# Designing a minibinder against a Streptomyces anti-sigma factor antagonist

The site on this target, an anti-sigma factor antagonist from an unclassified Streptomyces, poses a problem of mixed chemistry. Its helices expose leucine and valine side chains close to acidic, basic and hydroxyl groups. A binder has to cover the nonpolar surface without stranding those polar groups away from water. Every structure described here, and every gain or loss in binding, is a computational estimate rather than a measurement.

Target sequence, possibly one domain of the protein: MSRSTVDGVDVVSPRGEIDHDTGRLFRAALEATDGWGGGRMVVDLSEVTFMDSTGVNVLVTAHHAALAGGGRLRLAVPRGPVLRVLELVGLDGVIAICPTVEEALAD

Starting binder, 87 residues: SMSVLGKLEYAENGFNYEGIGFPRMFANLVKKQYEKAKREGEAEEFKKLLKKFMKGIKKNDPELYEEVLEEFKKVGLDPDLLNFVIN

Here is the predicted structure of the unmutated complex.
């Protein structure tokens, strides 16, 4: 799990599986909005191998919080299994999914 | 491309990410995505993924798990898929 700020956008980079056991770390990383992002965040999913309903709930909560604050949340580079989960729950129609982190960072 | 508002309207058409409406929407999406996976030759990978996802729901929210199973039956989900997920 890593977090950085790039051009005023917070970038959170989880790794491995996001489930009940790891969800607290993931939630905490998304809730730590003390940076310079102005409510703009990218979740880089490129190193995530699986995500269950815990991870889905964290993303939905973060999405709503970003909108409420006048910001936004984007997802970058979901791998096949994670992309399939996003599609199963309909998040691909709600949260922007980008093929690269660079695209997710763009205004 | 669609605006952010357009995406939100799509997601709000019968779906609530905070619990209400999720079992119904999820069951419909599972049915649709399984048919797609079968056409693409990915049926076995889809079944394994769904089973793992459902185990997560069962562990975290058993009440939601039962609601999802009821909606699976209501939408006429493939019995072989349903049996695979619950066993």
């Amino acid at each position: 799990m890593s977090r950085s700020t790039v051009d005023g956008v917070d970038v959170v980079s989880p790794r491995g599986e996001i489930d009940h056991d790891t969800g607290r770390l993931f939630r905490a990383a998304l809730e730590a909005t003390d940076g310079w992002g102005g409510g703009r965040m990218v979740v880089d999913l490129s190193e995530v191998t699986f995500m269950d309903s815990t991870g889905v709930n964290v993303l939905v909560t973060a999405h709503h919080a970003a909108l409420a604050g006048g910001g936004r949340l984007r997802l970058a580079v979901p791998r096949g299994p994670v992309l399939r989960v996003l599609e199963l729950v309909g998040l691909d129609g709600v949260i922007a999914i980008c093929p690269t982190v660079e695209e997710a960072l763009a205004d | 491309s669609m605006s952010v508002l357009g995406k939100l309207e799509y997601a709000e058409n019968g779906f609530n990410y905070e619990g209400i409406g999720f079992p119904r929407m999820f069951a419909n999406l599972v049915k649709k995505q399984y048919e797609k996976a079968k056409r693409e030759g990915e049926a076995e990978e889809f079944k394994k993924l769904l089973k793992k996802f459902m185990k997560g729901i069962k562990k975290n929210d058993p009440e939601l798990y039962e609601e999802v199973l009821e909606e699976f039956k209501k939408v006429g989900l493939d019995p072989d898929l349903l049996n695979f997920v619950i066993n």

In the starting model, the binder's second helix lays F22, F26, L29 and Q33 across the target's L88 and V89. Its third helix brings F46, L49 and F53 against the target's F50, R84, V85 and their neighbours. The binder's E42 and K52 form salt bridges with the target's R84 and E17, respectively, and its N60 hydrogen bonds to the target's H20 and T54.

Each variant is built on the best design so far, called the baseline, and compared with it. A swap is carried forward only when its variant becomes the new baseline. Swap positions always refer to the binder.

## The target's L88 patch and polar edge

Consider F to L at position 22 together with F to Y at position 46. Relative to the baseline, predicted affinity is greatly lowered. The binder's F22 rests on the target's V89, whereas the smaller leucine finds no steady partner. At position 46, tyrosine keeps the target's L88 but loses R84. The binder also shifts, gaining some contacts near the target's E87 and L88 while its L29 comes away. Lost coverage is a plausible cause, though either swap could be responsible.

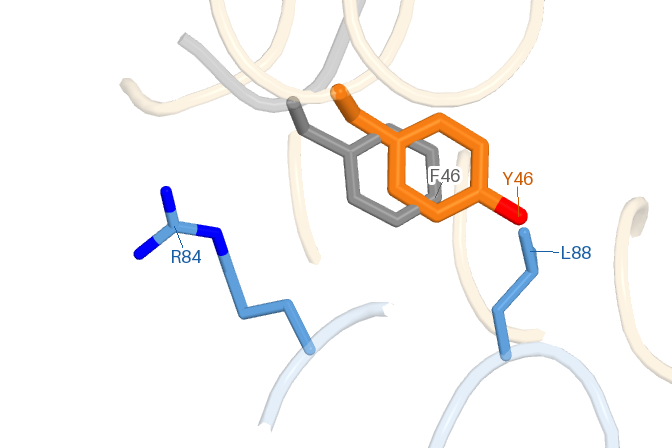
F to Y at position 46 beside the target's R84 and L88, with the old side chain in gray, the new one in orange and target residues in blue. Throughout, dashed lines are the polar contacts of just the one model drawn; only those that persist from model to model count as bonds in the text.

As a result of Q to F at position 33 and K to R at position 52, predicted affinity increases. The glutamine on the second helix touches only the target's L88, while phenylalanine covers E87 as well. On the third helix, arginine keeps the lysine's salt bridge to the target's E17 and its contact with F50. A broad ring may suit the exposed leucine, and a flat guanidinium group can pair well with a carboxylate, but the two effects cannot be separated here. Both swaps enter the baseline.

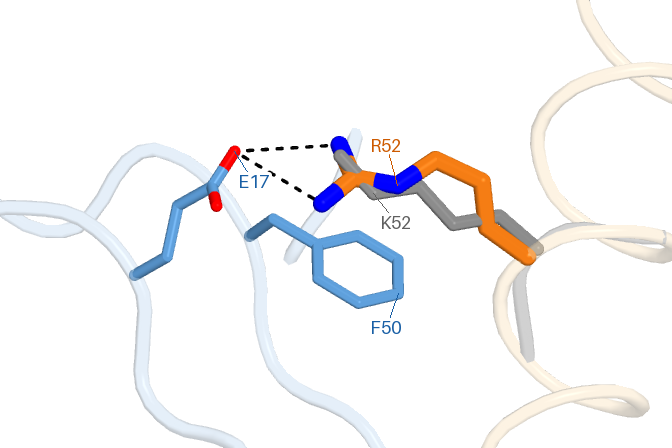
K to R at position 52, with the target's E17 and F50.

The binder carrying K to D at position 59 and N to L at position 60 is predicted to underperform the baseline. At this end of the third helix, the lysine lies against the target's H20 and the asparagine hydrogen bonds to the target's H20, S53 and T54. The short aspartate makes no lasting contact. Leucine touches the target's S53 and N57, but its side chain cannot hydrogen bond, so it is probably a poor exchange on such a polar surface.

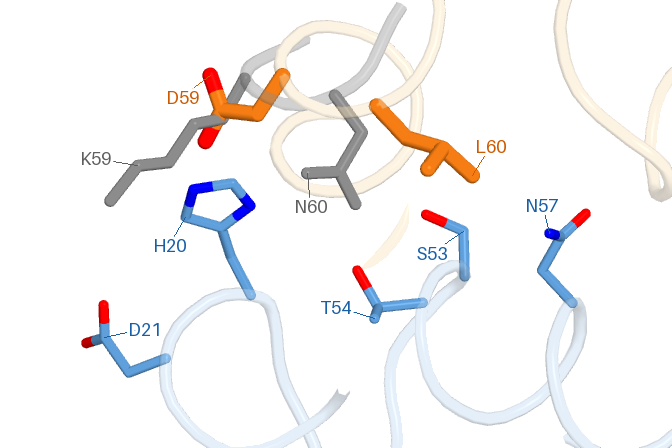
N to L at position 60 and K to D at position 59, with the target's H20, D21, S53, T54 and N57.

Consider F to M at position 33 with G to A at position 56. Computed affinity falls far below the baseline's. The model cannot place this variant reliably, so there are no new contacts to read. Methionine gives up the flat ring that covers the target's E87 and L88. The binder's G56 only grazes the target's D52 and S53, but a glycine may be what allows a helix to come that close, and even an added methyl could interfere.

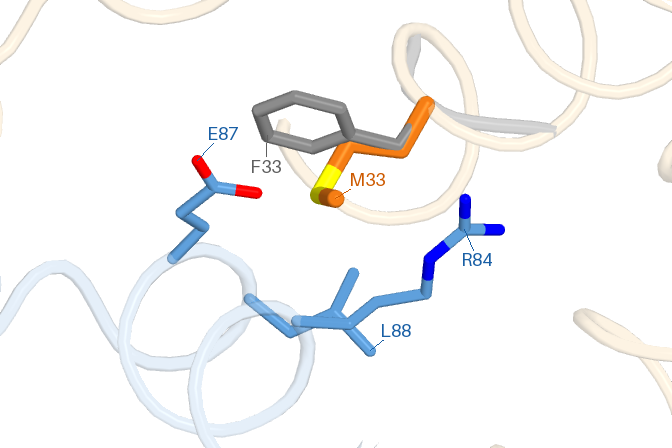
F to M at position 33, with the variant laid onto the earlier design's pose near the target's R84, E87 and L88.

## Along the binder's third helix

With F to H at position 53 and N to M at position 60, predicted affinity decreases sharply. In the baseline, the binder's F53 sits among the target's D52, S53, V85 and V89. The variant docks differently, with the histidine hydrogen bonding to the target's H64 and touching L67 and A68. The methionine contacts nothing consistently. Weakening a nonpolar anchor and removing a hydrogen-bonding amide together may leave too little to hold the original arrangement.

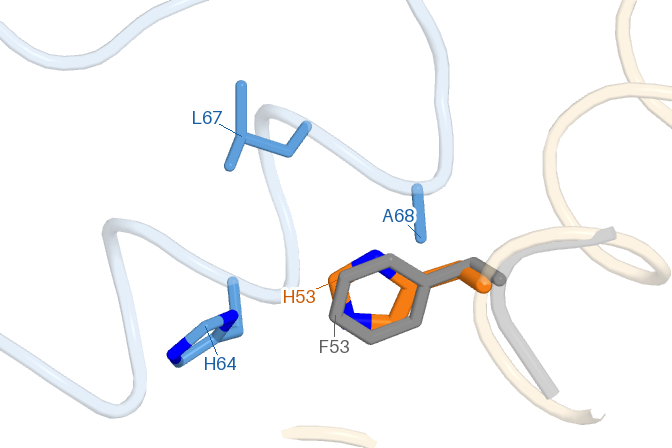
F to H at position 53, with the old binder laid onto the new pose near the target's H64, L67 and A68.

A variant with only F to V at position 53 is expected to fall far short of the baseline. No dependable binding arrangement emerges. Valine is still nonpolar, but it is probably too short to span from the target's D52 and S53 to its V85 and V89, and its branched side chain is less comfortable in a helix. Being hydrophobic is evidently not enough at this position.

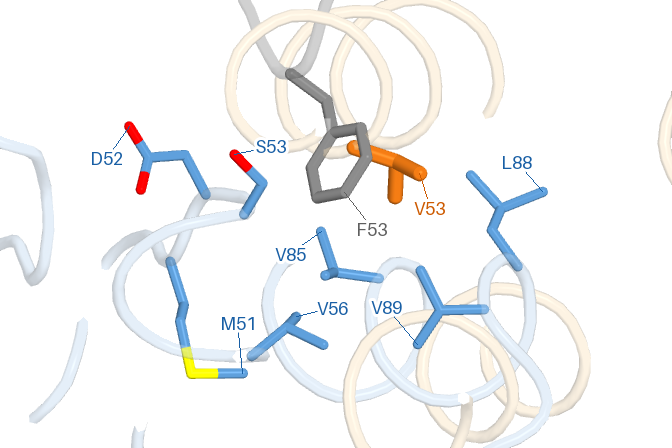
F to V at position 53, with the variant laid onto the earlier design's pose near the target's D52, S53, V56, V85 and V89.

Consider N to H at position 60 on its own. Predicted affinity is lower than the baseline's. Histidine leans on the target's H20 but reproduces none of the asparagine's hydrogen bonds to the target's H20, S53 and T54. The binder's K59 also loses the target's H20, and a new contact between the binder's V4 and the target's N57 does not make up the difference. Since histidine is itself polar, the size and geometry of the amide seem to matter.

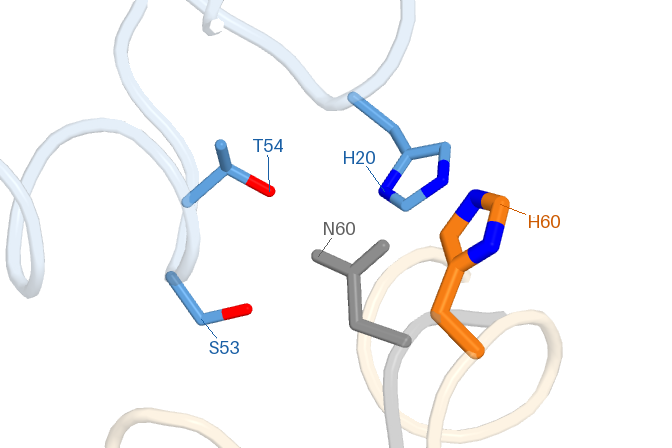
N to H at position 60, with the target's H20, S53 and T54.

As a result of N to S at position 13 and F to A at position 46, modelled affinity drops steeply. Position 13, on the first helix, has no regular contact before or after. At position 46, alanine loses the ring's hold on the target's R84 and L88, and the binder's F33 and L49 slip off the target's E87 and P81, respectively. New backbone hydrogen bonds from binder positions 56 and 57 to the target's S53 do not compensate. The missing ring is the likelier cause, although it is not tested alone.

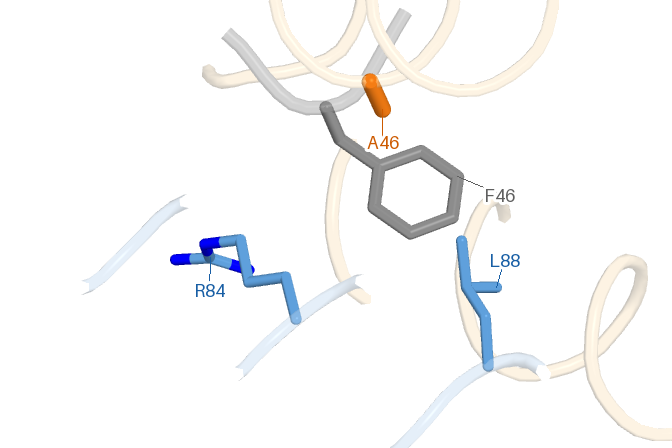
F to A at position 46, with the target's R84 and L88.

The binder carrying F to Y at both positions 15 and 53 trails the baseline in predicted binding. Position 15 is in a loop and has no settled contact with either residue. Tyrosine at position 53 touches the same target residues as phenylalanine, namely D52, S53, V85 and V89, but the binder shifts. The contacts alone do not explain the loss. One possibility is that the added hydroxyl is awkward to accommodate near the target's valines.

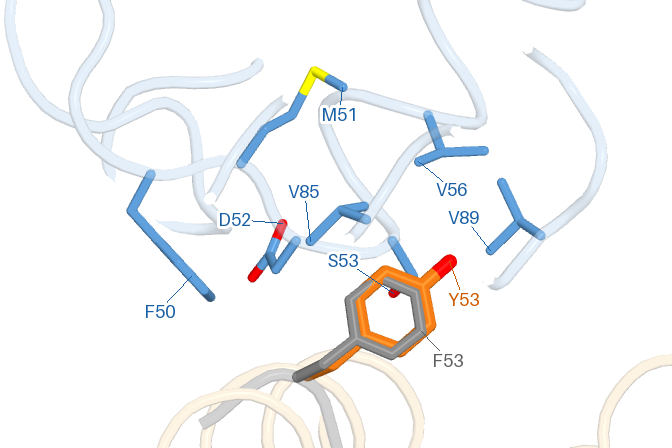
F to Y at position 53, with the target's F50, D52, S53, V56, V85 and V89.

## The binder's first loop and the target's charged rim

Consider N to D at position 16. Relative to the baseline, computed affinity is raised. Neither residue at this loop position touches the target steadily, but near the start of the binder chain V4 now meets the target's N57 and L5 meets the target's S53. The new negative charge may alter how the loop and the nearby helix settle, though the contacts offer no direct explanation. The swap is carried forward.

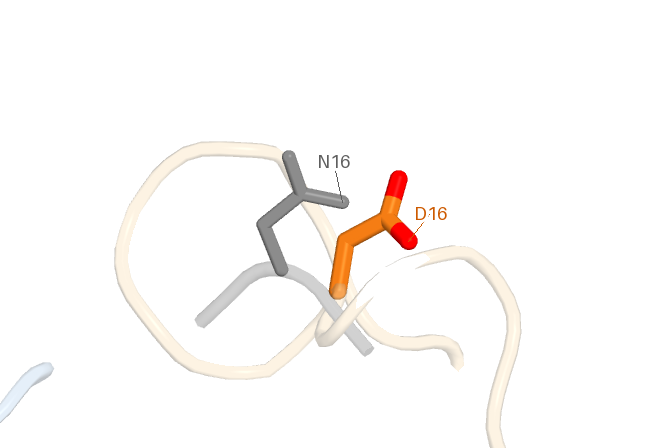
N to D at position 16, with no target residue close enough to be drawn.

Following F to W at position 33 and A to P at position 37, predicted affinity decreases greatly. Tryptophan leaves the target's E87 and L88 and lies against R84 instead. The proline loses the alanine's glancing contact with the target's R84, and the binder's L5 comes off the target's V56 and N57. Proline lacks the backbone NH that a helix uses, so it may distort the second helix. The larger ring could also fit poorly, and the two causes are not distinguished.

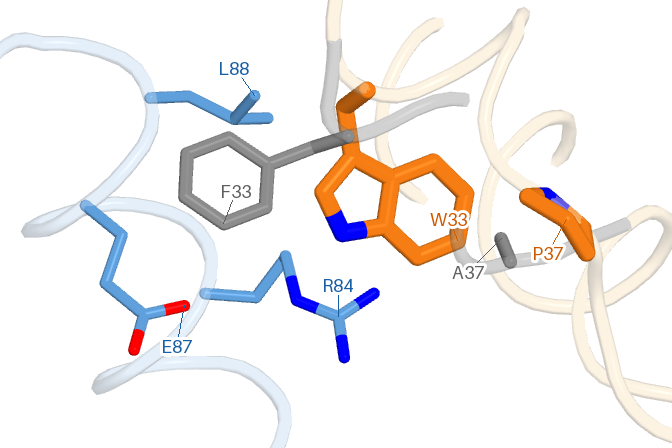
F to W at position 33 and A to P at position 37, with the target's R84, E87 and L88.

A binder with R to E at position 52 is predicted to underperform the baseline by a wide margin. Its placement on the target becomes uncertain. The arginine pairs with the target's E17 and rests on F50, so the swap would put a negative charge opposite another. Losing the salt bridge and adding repulsion is the natural reading, and it fits the fact that lysine and arginine both make that bridge.

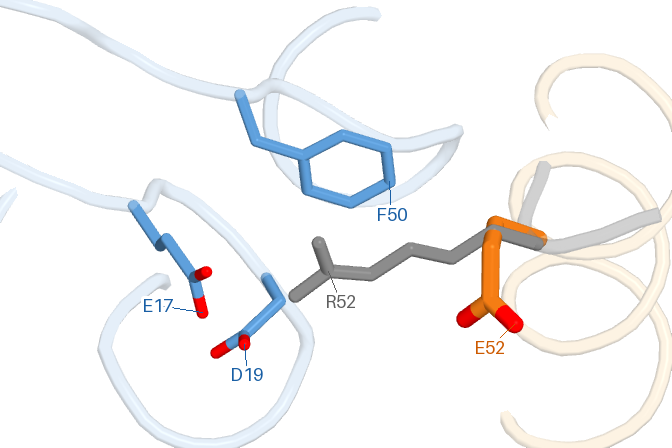
R to E at position 52, with the target's E17, D19 and F50.

Consider N to I at position 13 with F to L at position 15. Expected affinity is lowered relative to the baseline. In the current baseline, the binder's F15 lies on the target's V60, L91 and V94, and leucine keeps only V94. Isoleucine, unlike the asparagine it replaces, engages the target's H63, H64, L67 and V94, and the binder's E12 gains a hydrogen bond to the target's H64. The new contacts may simply be worth less than the aromatic packing given up.

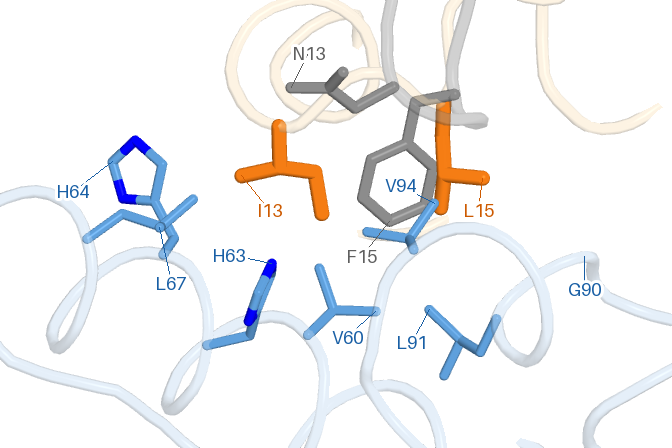
F to L at position 15 and N to I at position 13, with the target's V60, H63, H64, L67, G90, L91 and V94.

## The target's surface from P81 to D92

As a result of L to Y at position 29 and G to T at position 56, predicted affinity falls steeply. Tyrosine keeps the leucine's contact with the target's L88 and extends to G90. Threonine touches the target's D52, but the glycine's backbone hydrogen bond to the target's S53 is gone, and the binder's L5 loses the target's S53 and N57. Both variants that add a side chain at position 56 fare badly, which suggests a tight space, although each carries a second swap.

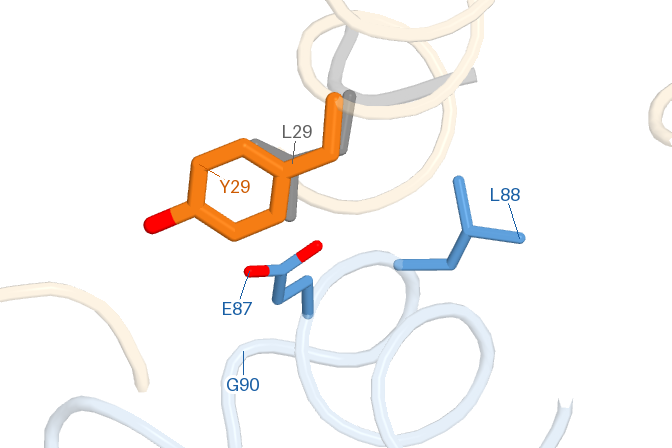
L to Y at position 29, with the target's E87, L88 and G90.

The variant with L to F at position 49 is computed to bind far less well than the baseline. Phenylalanine keeps the leucine's contacts with the target's F50, R84 and V85 and even adds L88. Its neighbours suffer, however: the binder's F46 loses the target's R84, and the binder's F53 loses the target's V56. These residues lie on successive turns of one helix face, so a larger group in the middle probably pushes the flanking rings out of place.

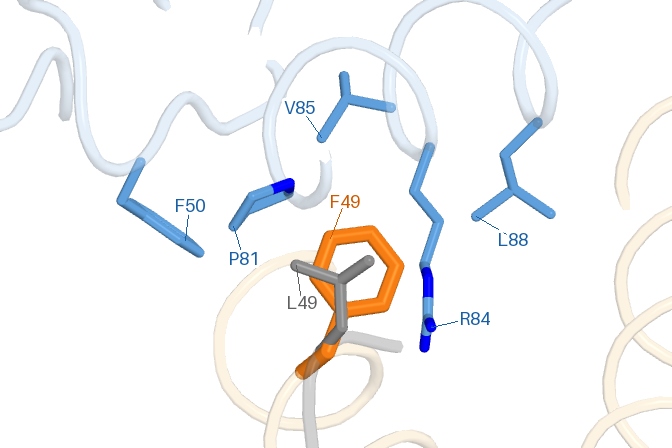
L to F at position 49, with the target's F50, P81, R84, V85 and L88.

Consider V to S at position 4 with F to I at position 26. Predicted affinity is much reduced from the baseline's. The valine touches the target's N57 and V60 and makes a backbone hydrogen bond to N57, all of which serine loses. Isoleucine keeps the target's V89 but lets go of L88. The binder's L29 and V30 pick up contacts on this patch, while its F33 and F46 lose the target's L88 and R84, respectively. The smaller residue may unsettle the aromatic cluster, though the change at position 4 could also contribute.

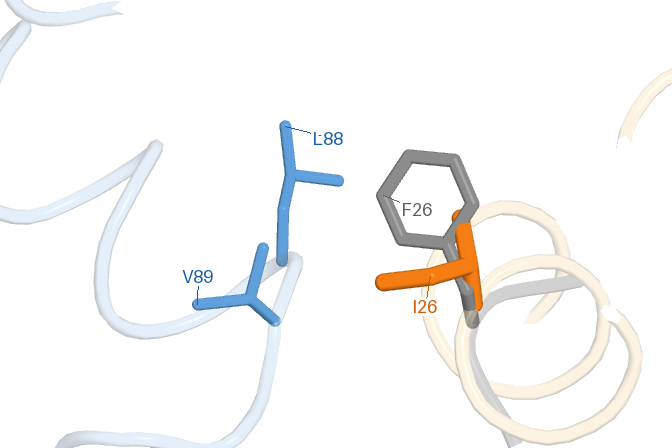
F to I at position 26, with the target's L88 and V89.

With F to R at position 26 and L to F at position 29, modelled affinity decreases greatly. The variant has no trustworthy position on the target. In the baseline, both residues cover the target's L88, and F26 of the binder also covers the target's V89. Burying a charge against these nonpolar side chains would be costly, which makes the arginine the stronger suspect, but extra bulk at position 29 cannot be excluded.

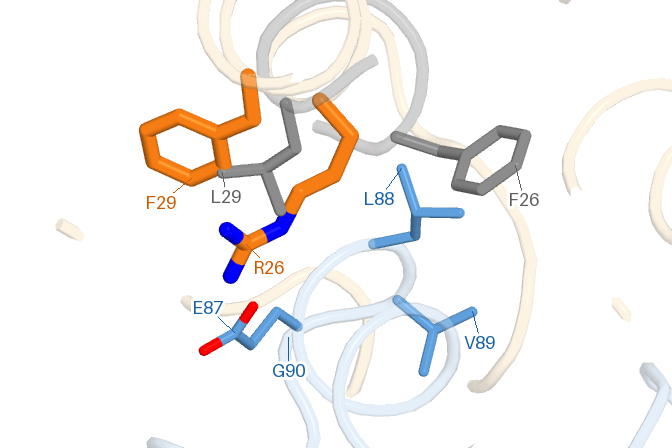
F to R at position 26 and L to F at position 29, with the target's E87, L88, V89 and G90.

The binder carrying L to A at position 49 and I to F at position 57 is predicted to lag far behind the baseline. Here too the model settles on no convincing complex. Alanine would leave a gap where leucine meets the target's F50, R84 and V85. The isoleucine contacts the target's S53 through a backbone hydrogen bond, and a ring there might disturb that approach or the binder's own packing. Either swap could account for the result.

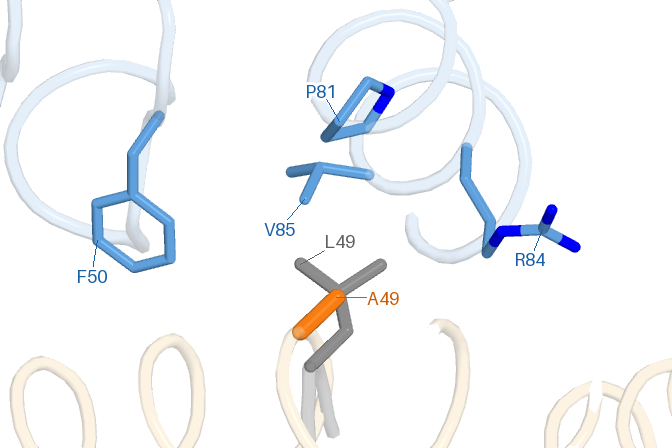
L to A at position 49, with the target's F50, P81, R84 and V85.

Consider L to R at position 29 with E to D at position 71. Relative to the baseline, predicted affinity is raised. Arginine keeps the leucine's contact with the target's L88 and adds G90, a hydrogen bond to the backbone of E87 and a salt bridge with D92. It appears to suit this boundary because its hydrocarbon stem can cover nonpolar surface while its charged tip reaches polar partners. Position 71, on the fourth helix, stays clear of the target, so the arginine is the likely source of the gain, though it is not isolated. Both swaps are kept.

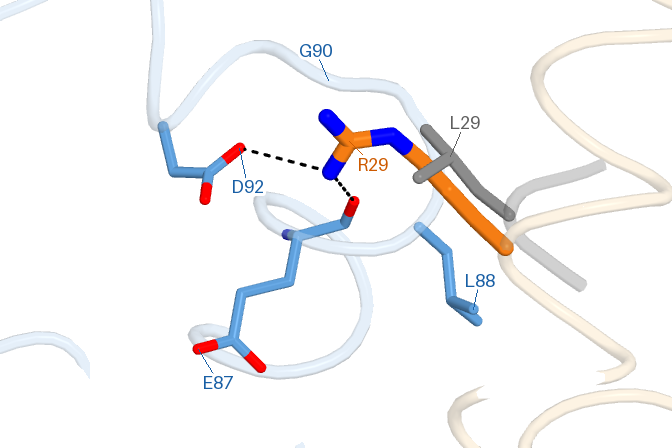
L to R at position 29, with the target's E87, L88, G90 and D92.

## The resulting interface

This last variant is the best design overall. It is predicted to bind far better than the starting binder, and its interface is modelled with confidence. It carries N to D at position 16, L to R at position 29, Q to F at position 33, K to R at position 52 and E to D at position 71.

Final binder: SMSVLGKLEYAENGFDYEGIGFPRMFANRVKKFYEKAKREGEAEEFKKLLKRFMKGIKKNDPELYEEVLEDFKKVGLDPDLLNFVIN

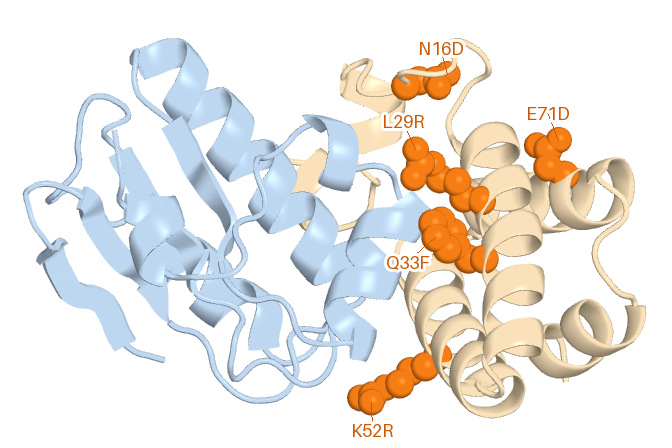
The whole final complex, with the target in pale blue, the binder in pale orange and the side chains that differ from the start as orange spheres.

The predictions favor a well-fitted nonpolar centre over the target's V85, L88 and V89. The binder supplies it with phenylalanines at positions 22, 26, 33, 46 and 53 and a leucine at position 49. The evidence is most direct at positions 53 and 49, where valine seems too small and phenylalanine too large, respectively. The other rings are changed only alongside second swaps. The binder's F15 and Y17 extend the coverage toward the target's V94.

Around that centre, the predictions favor complementary polar groups. A positive residue at binder position 52 meets the target's E17, arginine at position 29 reaches the target's D92, and glutamate at position 42, which is never varied, pairs with the target's R84. Asparagine at binder position 60 suits the target's S53 and T54. Aspartate is favored at position 16, apparently through an indirect effect.

The predictions argue against an acid facing the target's E17, against shrinking the central rings and against replacing the amide at position 60. More tentatively, they disfavor a charge at position 26, a side chain at position 56 and proline within the second helix. On this target, an added contact seems worthwhile only when it leaves the neighbouring anchors in place.